Interviewer: The target is an ATPase from a Gammaproteobacteria bacterium.

Target sequence: MKPFFLAAGLLLIGTVRAEVTDAGPGGFILVHEVTISANRADAWAAAVDDVGRWWSDAHTISGDAGQLSIDPSPLGCFCEALGEQGGVVHLSVTFVNPTVALRMTGGLGPLGLMGVNGNMLWEFFDSGDATRVKFSYAVGGFHPDGLDSMAAAVDSVIGEALQRLKTYVETGNAIRADVD

Starting minibinder: MRFKISSKNYSGDEKALEKAIEKVIEYLEDKGVLEGEEYAGWISFKFDDKIFFAMFSLDEDNTLRVYLFEQ

Here is the predicted structure of the unmutated complex.
Amino acid sequence: MKPFFLAAGLLLIGTVRAEVTDAGPGGFILVHEVTISANRADAWAAAVDDVGRWWSDAHTISGDAGQLSIDPSPLGCFCEALGEQGGVVHLSVTFVNPTVALRMTGGLGPLGLMGVNGNMLWEFFDSGDATRVKFSYAVGGFHPDGLDSMAAAVDSVIGEALQRLKTYVETGNAIRADVD
Amino acid sequence: MRFKISSKNYSGDEKALEKAIEKVIEYLEDKGVLEGEEYAGWISFKFDDKIFFAMFSLDEDNTLRVYLFEQ
């Protein structure tokens, strides 16, 4: 299977821009960027303090994003509680410049089961009264099917996560609620 | 909607694989993914007191590839 994905065909204002920028058997790099209608301090606080409010339940081990937390200090973690005595470290914090950048290392989700390393970087830039937020993830290592075969799935999860953050900050909810 | 299923089961649990395929299809339906669209992602689920990850991709020819891992 070729690791081919559509760069999002909608390059409209306010849409998530999704892109795997490089992929091969030994790794991949992906980048996502949105503009969030909030100042940088508020966008940062939402991302870091409220991860349980915007991360998808479907992309957790517990089925409940409310079990996620981020400790934004060196050697803190992006962690998920699994009951009182269990848990998972999805990513470990390796750099923090409050309101500006958070770098974390590890294999997010199923990548943690593989012989890989990754660096996740969340960057926040002033853009007038708004904030441009950029998530990038560079993954390298080994899997017998080639890491390029995994890239589209990881790209989709990270892109969804960033879009959910934007929606959460701008509306108070990570997704639009539909009334049936 | 019917997909052509292709899978690799790194967990070794064939009942969990059947469950994973069901859950991936449910997830795609909930997302409103239509025939002929491309989509990729992952989900996790509990089955028989174990935790599994299903990584998946859907090609434009309706082939759904599912890779199953056990946490």

Designer: All the structures and outcomes we discuss are computed predictions, not laboratory measurements.

Interviewer: Take G41L with Q71E. The binder's Gly41, on strand 2, grazes target Ala153, Ser156 and Val157, while its terminal Gln71 brushes target Ile61 and Leu113.

Designer: That is a large predicted loss, and no reliable bound structure emerges. Leucine may be too bulky for a spot so near the target's helix, though the added negative charge could also contribute.

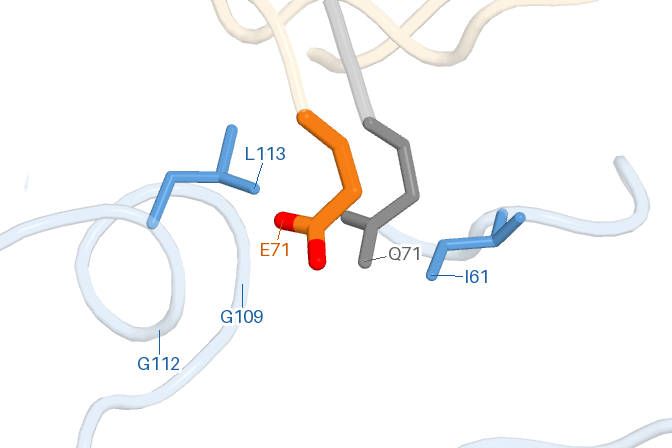
Q71E laid onto the earlier design's pose near target Ile61 and Leu113, with the old side chain gray, the new one orange and target residues blue. Dashes in these pictures mark polar contacts in a single prediction; the discussion ignores those that don't recur across predictions.

Interviewer: What about G41W with Y67L? The binder's Tyr67, on strand 4, rests against target Met150.

Designer: Computed binding drops sharply, again without a trustworthy placement. Tryptophan probably crowds the helix, and leucine may cover Met150 less well than a ring does.

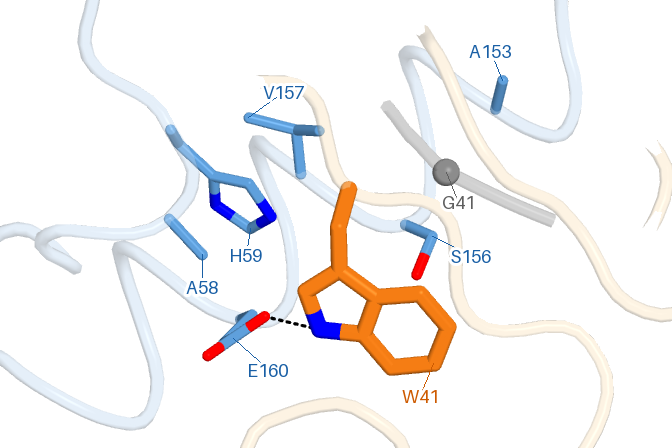
G41W with target His59, Ala153, Ser156 and Val157.

Interviewer: And K31L, A40R and R65Q? Binder Lys31, on the helix, forms a salt bridge with target Glu160. Binder Ala40 sits against target Ala152 and Ala153, its backbone hydrogen-bonded to Ser156. Binder Arg65 has no lasting contact.

Designer: This is expected to be a weaker binder. Leu31 hardly reaches Glu160, Arg40 keeps the backbone bond but loses its packing on Ala153, and Gln65 stays unengaged. Losing the charge pair is one plausible cause.

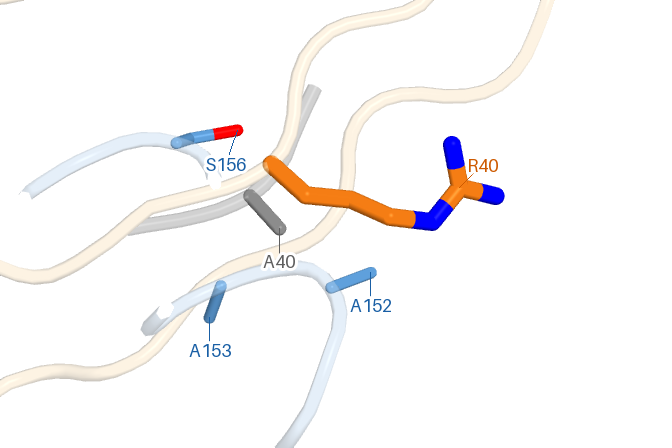
A40R with target Ala152, Ala153 and Ser156.

Interviewer: How do I43S and M55Y fare? Binder Ile43 just skims target Ala58, and binder Met55, on strand 3, lies against target Pro110 and Met150.

Designer: They bring a large predicted loss. Tyr55 hydrogen-bonds to target His143 and Ser149 and packs against Met150 and Ala153, but leaves Pro110. The new bonds may not repay that lost hydrophobic contact. Ser43 still skims Ala58, but serine could weaken the binder's own strand.

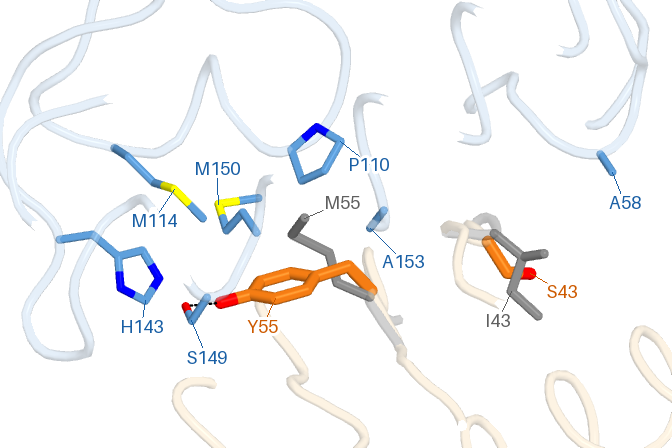
M55Y and I43S with target Ala58, Pro110, His143, Ser149 and Met150.

Interviewer: Suppose those two binder positions change along with Ala40, the neighbor of target Ala152 and Ala153: A40L, I43F and M55W.

Designer: Computed binding goes far down, and the model cannot settle on a complex. All three side chains grow, so crowding is a reasonable guess, with no single culprit identifiable.

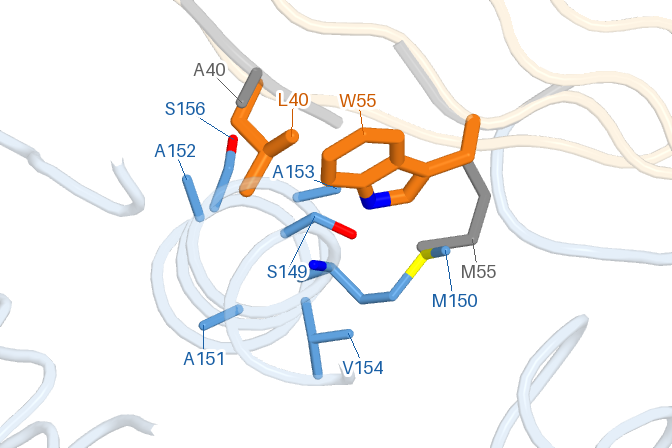
A40L and M55W laid onto the earlier design's pose near target Met150, Ala152 and Ala153.

Interviewer: Consider Y27L, K31R and F53I. On the binder's helix, Tyr27 touches target Ala58 and hydrogen-bonds to His59 and Glu160, Lys31's partner. Binder Phe53, on strand 3, covers target Ile61, Gly109, Pro110 and Leu113.

Designer: The variant is expected to be a much weaker binder. Leu27 loses touch with the target, Arg31 makes no salt bridge, and Ile53 holds only Ile61 and Pro110. Removing the rings likely costs both surface coverage and the tyrosine's hydrogen bonds.

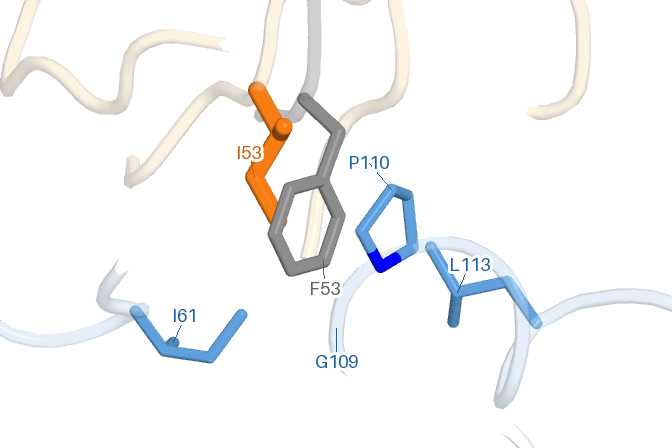
F53I with target Ile61, Gly109, Pro110 and Leu113.

Interviewer: What happens with F53K, F69M and Q71K? Binder Phe69, on strand 4, packs against target Leu113 and Met114, adjoining the surface that the binder's Phe53 and Gln71 touch.

Designer: The predicted loss is large, with no dependable binding arrangement. Lys53 would bring a charge onto a mostly hydrophobic patch, which is probably costly, although the other mutations may share responsibility.

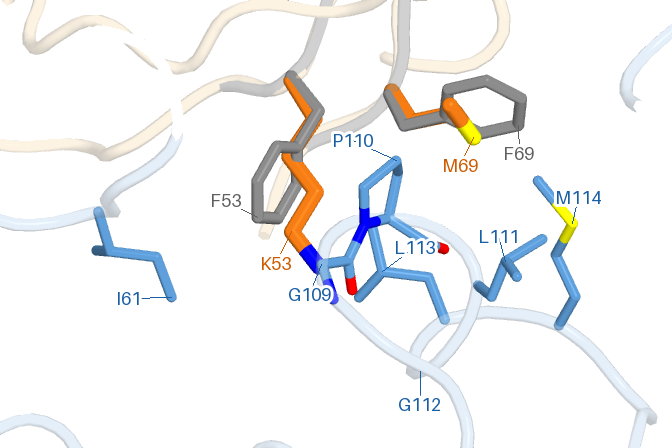
F53K and F69M laid onto the earlier design's pose near target Ile61, Pro110, Leu113 and Met114.

Interviewer: Then Y27K, A40L and S44L? Binder Ser44, on strand 2, hydrogen-bonds to the backbone of target Thr60. Binder Tyr27 bonds to target His59 and Glu160, and binder Ala40 meets the target's helix.

Designer: Computed binding falls steeply, and the binder's position becomes uncertain. Leucine cannot reproduce serine's side-chain hydrogen bond, and lysine lacks tyrosine's flat ring, so several anchors may go at once.

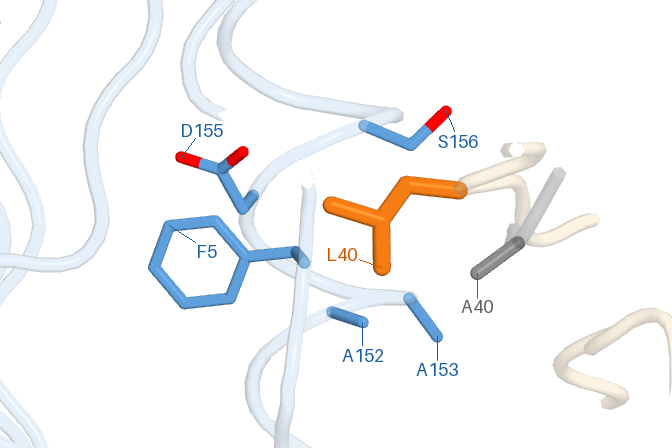
A40L laid onto the earlier design's pose near target Ala152, Ala153 and Ser156.

Interviewer: How about G41A with Y67F? Binder Gly41 still grazes the target's helix, and binder Tyr67 rests on target Met150.

Designer: This is expected to be a stronger binder, and it becomes the running best. Ala41 keeps the light contacts and also brushes target His59. Phe67 packs against target Asp145 and Ser149 as well as Met150. Alanine may steady the strand while remaining small enough to fit, and dropping the hydroxyl may let the ring settle closer. Either mutation could be responsible.

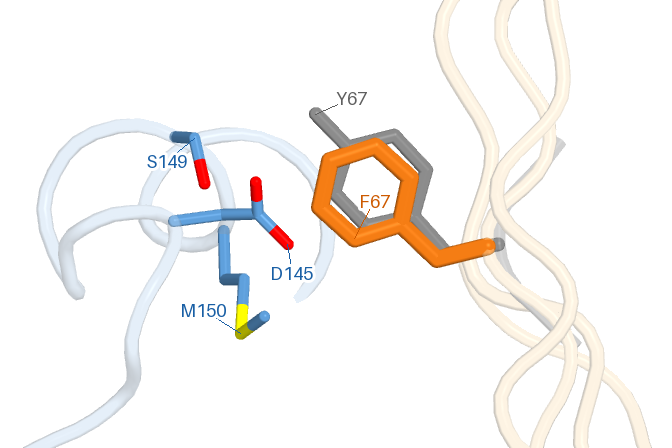
Y67F with target Asp145, Ser149 and Met150.

Interviewer: From that running best, take K31R, W42F and F53W. Binder Trp42 packs against target His59, Gly109, Pro110 and Val157, with a backbone hydrogen bond to His59. Binder Lys31 pairs with target Glu160, and binder Phe53 covers the patch around target Ile61.

Designer: Computed binding is essentially unchanged, so the running best stays. Arg31 keeps the salt bridge this time. Phe42 keeps the backbone bond and trades packing on His59 for target Leu108 and Val154, while Trp53 trades target Leu113 for Thr60. These swaps preserve charge and aromatic character, though a gain and a loss could be cancelling.

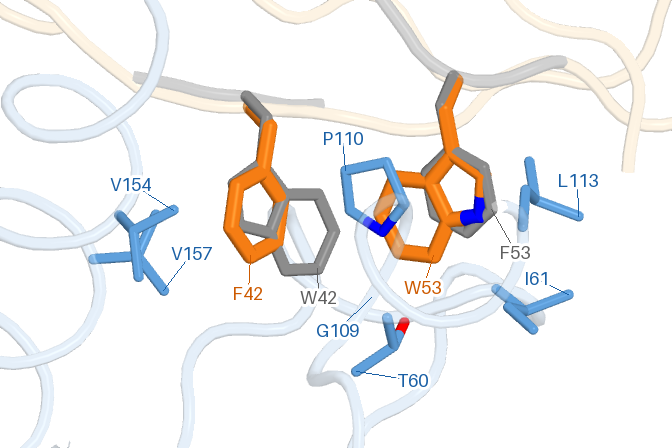
W42F and F53W with target Thr60, Ile61, Pro110, Val154 and Val157.

Interviewer: And K8R, F56Q and E70K? Binder Lys8, on strand 1, lies against target Asp145 and forms a salt bridge with it. Binder Phe56 and Glu70 only skim target Ala153 and Leu113, respectively.

Designer: Together they give a large predicted loss. Arg8 retains the salt bridge without the packing, and the other two still skim their neighbors. The contacts explain little here; perhaps Phe56 supports the binder's own fold.

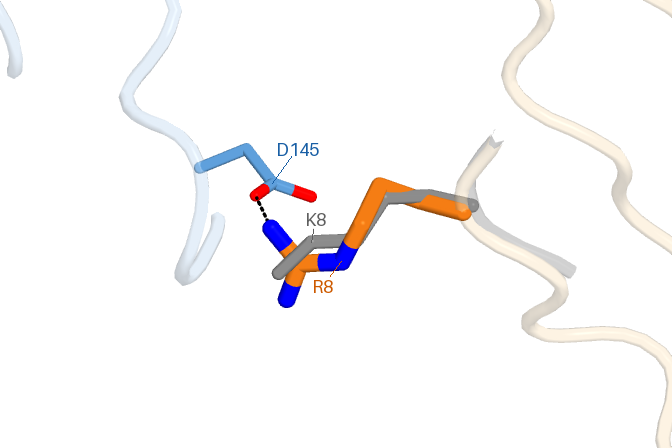
K8R with target Asp145.

Interviewer: What of A41H with E70W? Binder Ala41 lightly touches target His59, Ala153, Ser156 and Val157, and binder Glu70 grazes target Leu113.

Designer: Computed binding goes down heavily, leaving no credible pose. Like leucine and tryptophan, histidine may simply be too big for position 41, although each came with another mutation.

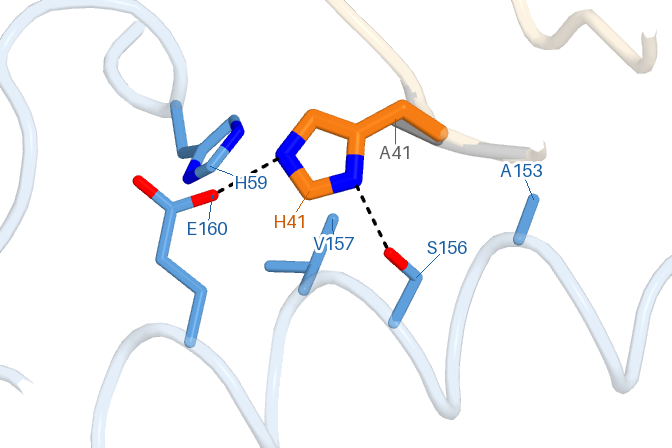
A41H with target His59, Ala153, Ser156 and Val157.

Interviewer: Take Y10S and S44M. Binder Tyr10, in a loop, leans on target His143 and hydrogen-bonds to Asp145. Binder Ser44 bonds to the backbone of target Thr60.

Designer: That variant is expected to be a far weaker binder. Ser10 no longer holds the target, and binder Phe67 comes off target Ser149 and Met150. Met44 gives up the Thr60 bond but packs along target His59, Thr60 and Ile61 and makes a backbone bond with Ala58. Those additions apparently cannot offset the losses.

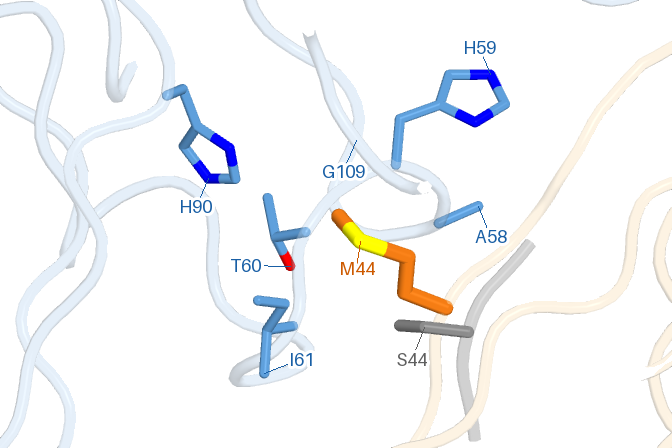
S44M with target Ala58, His59, Thr60 and Ile61.

Interviewer: What about K8R, K31G and M55V? The two binder lysines pair with target Asp145 and Glu160, and binder Met55 meets target Pro110 and Met150.

Designer: Computed binding goes down. Arg8 keeps its salt bridge and Val55 keeps both partners, but Gly31 makes no stable contact. The missing Glu160 pair may matter, and glycine also tends to loosen a helix.

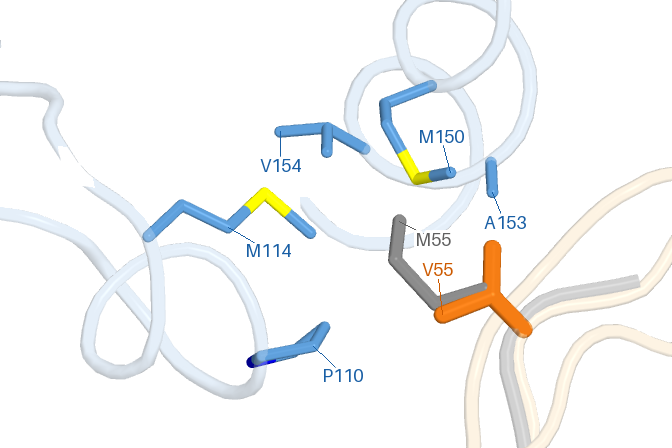
M55V with target Pro110 and Met150.

Interviewer: And E38I with A40R? Binder Glu38 sits in a loop without a persistent target contact, while binder Ala40 meets target Ala152, Ala153 and Ser156.

Designer: The result is a large predicted loss. Ile38 remains unengaged and Arg40 keeps alanine's contacts, yet binder Phe67 loses target Ser149 and Met150, and binder Tyr27 stops packing on target His59. The binder may sit slightly differently, but the local contacts don't show why.

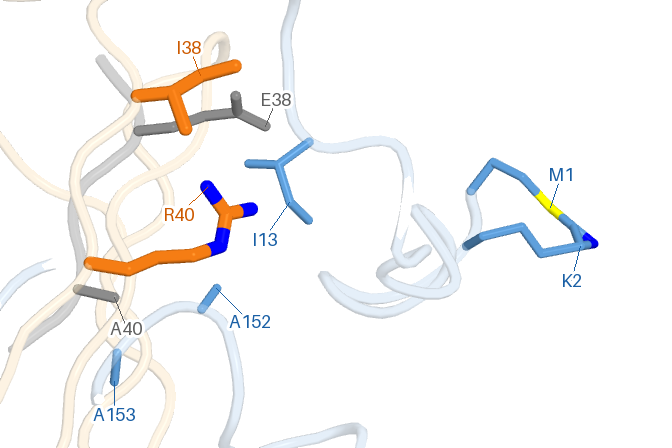
A40R and E38I with target Ala152 and Ala153.

Interviewer: How do R2K, F53W and D59L fare? Binder Arg2 and Asp59 have no sustained target contact. Binder Phe53 covers target Ile61, Gly109, Pro110 and Leu113.

Designer: They give a predicted gain, making this the running best. Trp53 leaves Leu113 but adds target His59 and Thr60. Binder Trp42 gains a hydrogen bond to the His59 backbone and packs on target Leu108 and Val154 in place of Gly109. The broader ring may fill this site better. However, F53W brought no net change alongside K31R and W42F, and Lys2 and Leu59, though still unengaged, could act through the fold.

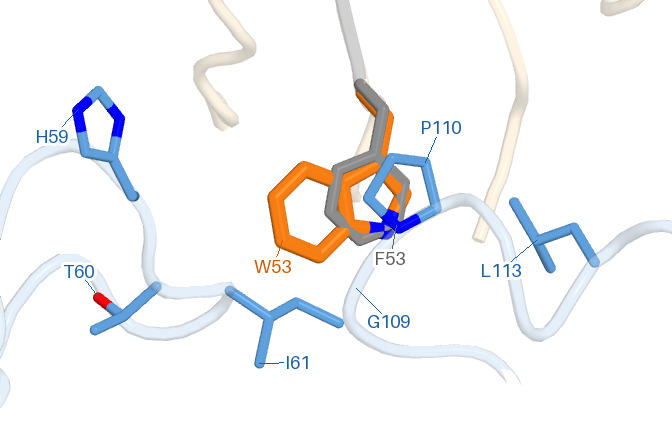
F53W with target His59, Thr60, Ile61, Gly109 and Pro110.

Interviewer: From there, consider K8R, I51F and F56L. Binder Lys8 pairs with target Asp145, binder Ile51 on strand 3 rests against target Ile61, and binder Phe56 skims target Ala153.

Designer: Computed binding goes down sharply. Phe51 and Leu56 keep the same neighbors, but the binder shifts. Arg8 loses Asp145, binder Tyr10 lets go of target His143 and Asp145, and binder Tyr27 leaves target Ala58. A bulkier residue 51 or a disturbed fold might cause that movement.

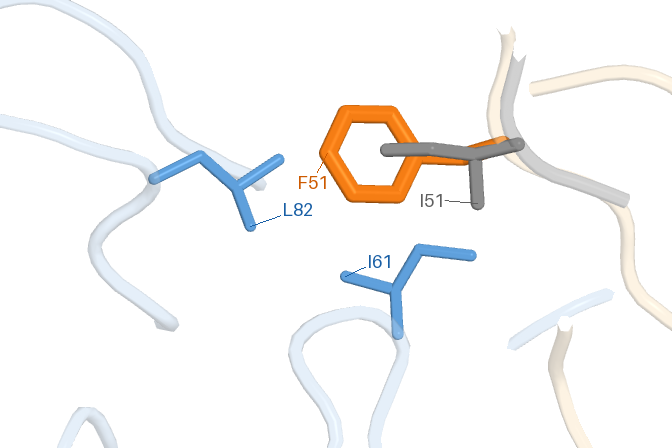
I51F with target Ile61 and Leu82.

Interviewer: Which design comes out best overall?

Designer: The one carrying R2K, G41A, F53W, D59L and Y67F. It is expected to be a stronger binder than the starting design, and its interface is predicted with confidence.

Final sequence: MKFKISSKNYSGDEKALEKAIEKVIEYLEDKGVLEGEEYAAWISFKFDDKIFWAMFSLLEDNTLRVFLFEQ

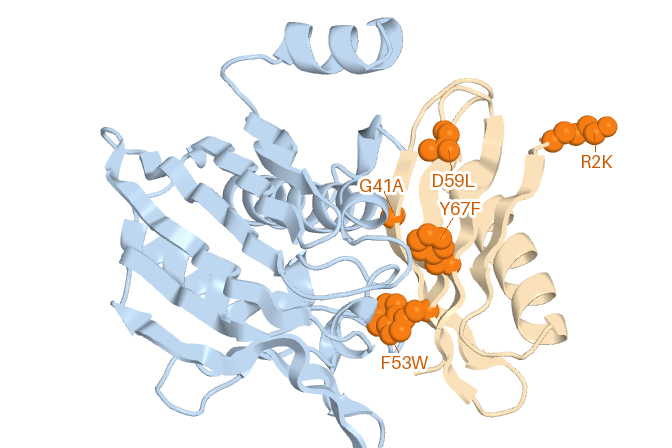
The final complex, with the target pale blue, the binder pale orange and side chains that differ from the start as orange spheres.

Interviewer: What does this target want from a binder?

Designer: The predictions favor a hydrophobic sheet face with aromatics at its center. Binder Trp42 and Trp53 cover the target from His59 and Ile61 across to Pro110, and phenylalanine appears workable at either position. Around them, binder Ile51 meets target Ile61, Met55 meets Pro110 and Met150, Phe67 meets Ser149 and Met150, and Phe69 meets Leu113 and Met114.

They also favor small residues on strand 2: alanine at binder positions 40 and 41 beside the target's helix, and Ser44 bonding to the target's backbone at Thr60 and Ile61. At the rim, they favor binder Lys8 and Tyr10 at target Asp145, binder Tyr27 at target His59, and a positive charge at binder position 31 for target Glu160.

They disfavor bulk at binder positions 40, 41, 44 and 55, a charged or nonaromatic residue at 53, and losing the rim's tyrosines or salt bridges. Every variant with K8R or a replaced Phe56 is also a predicted loss. Because the mutations always come in groups, these preferences are inferences from combinations.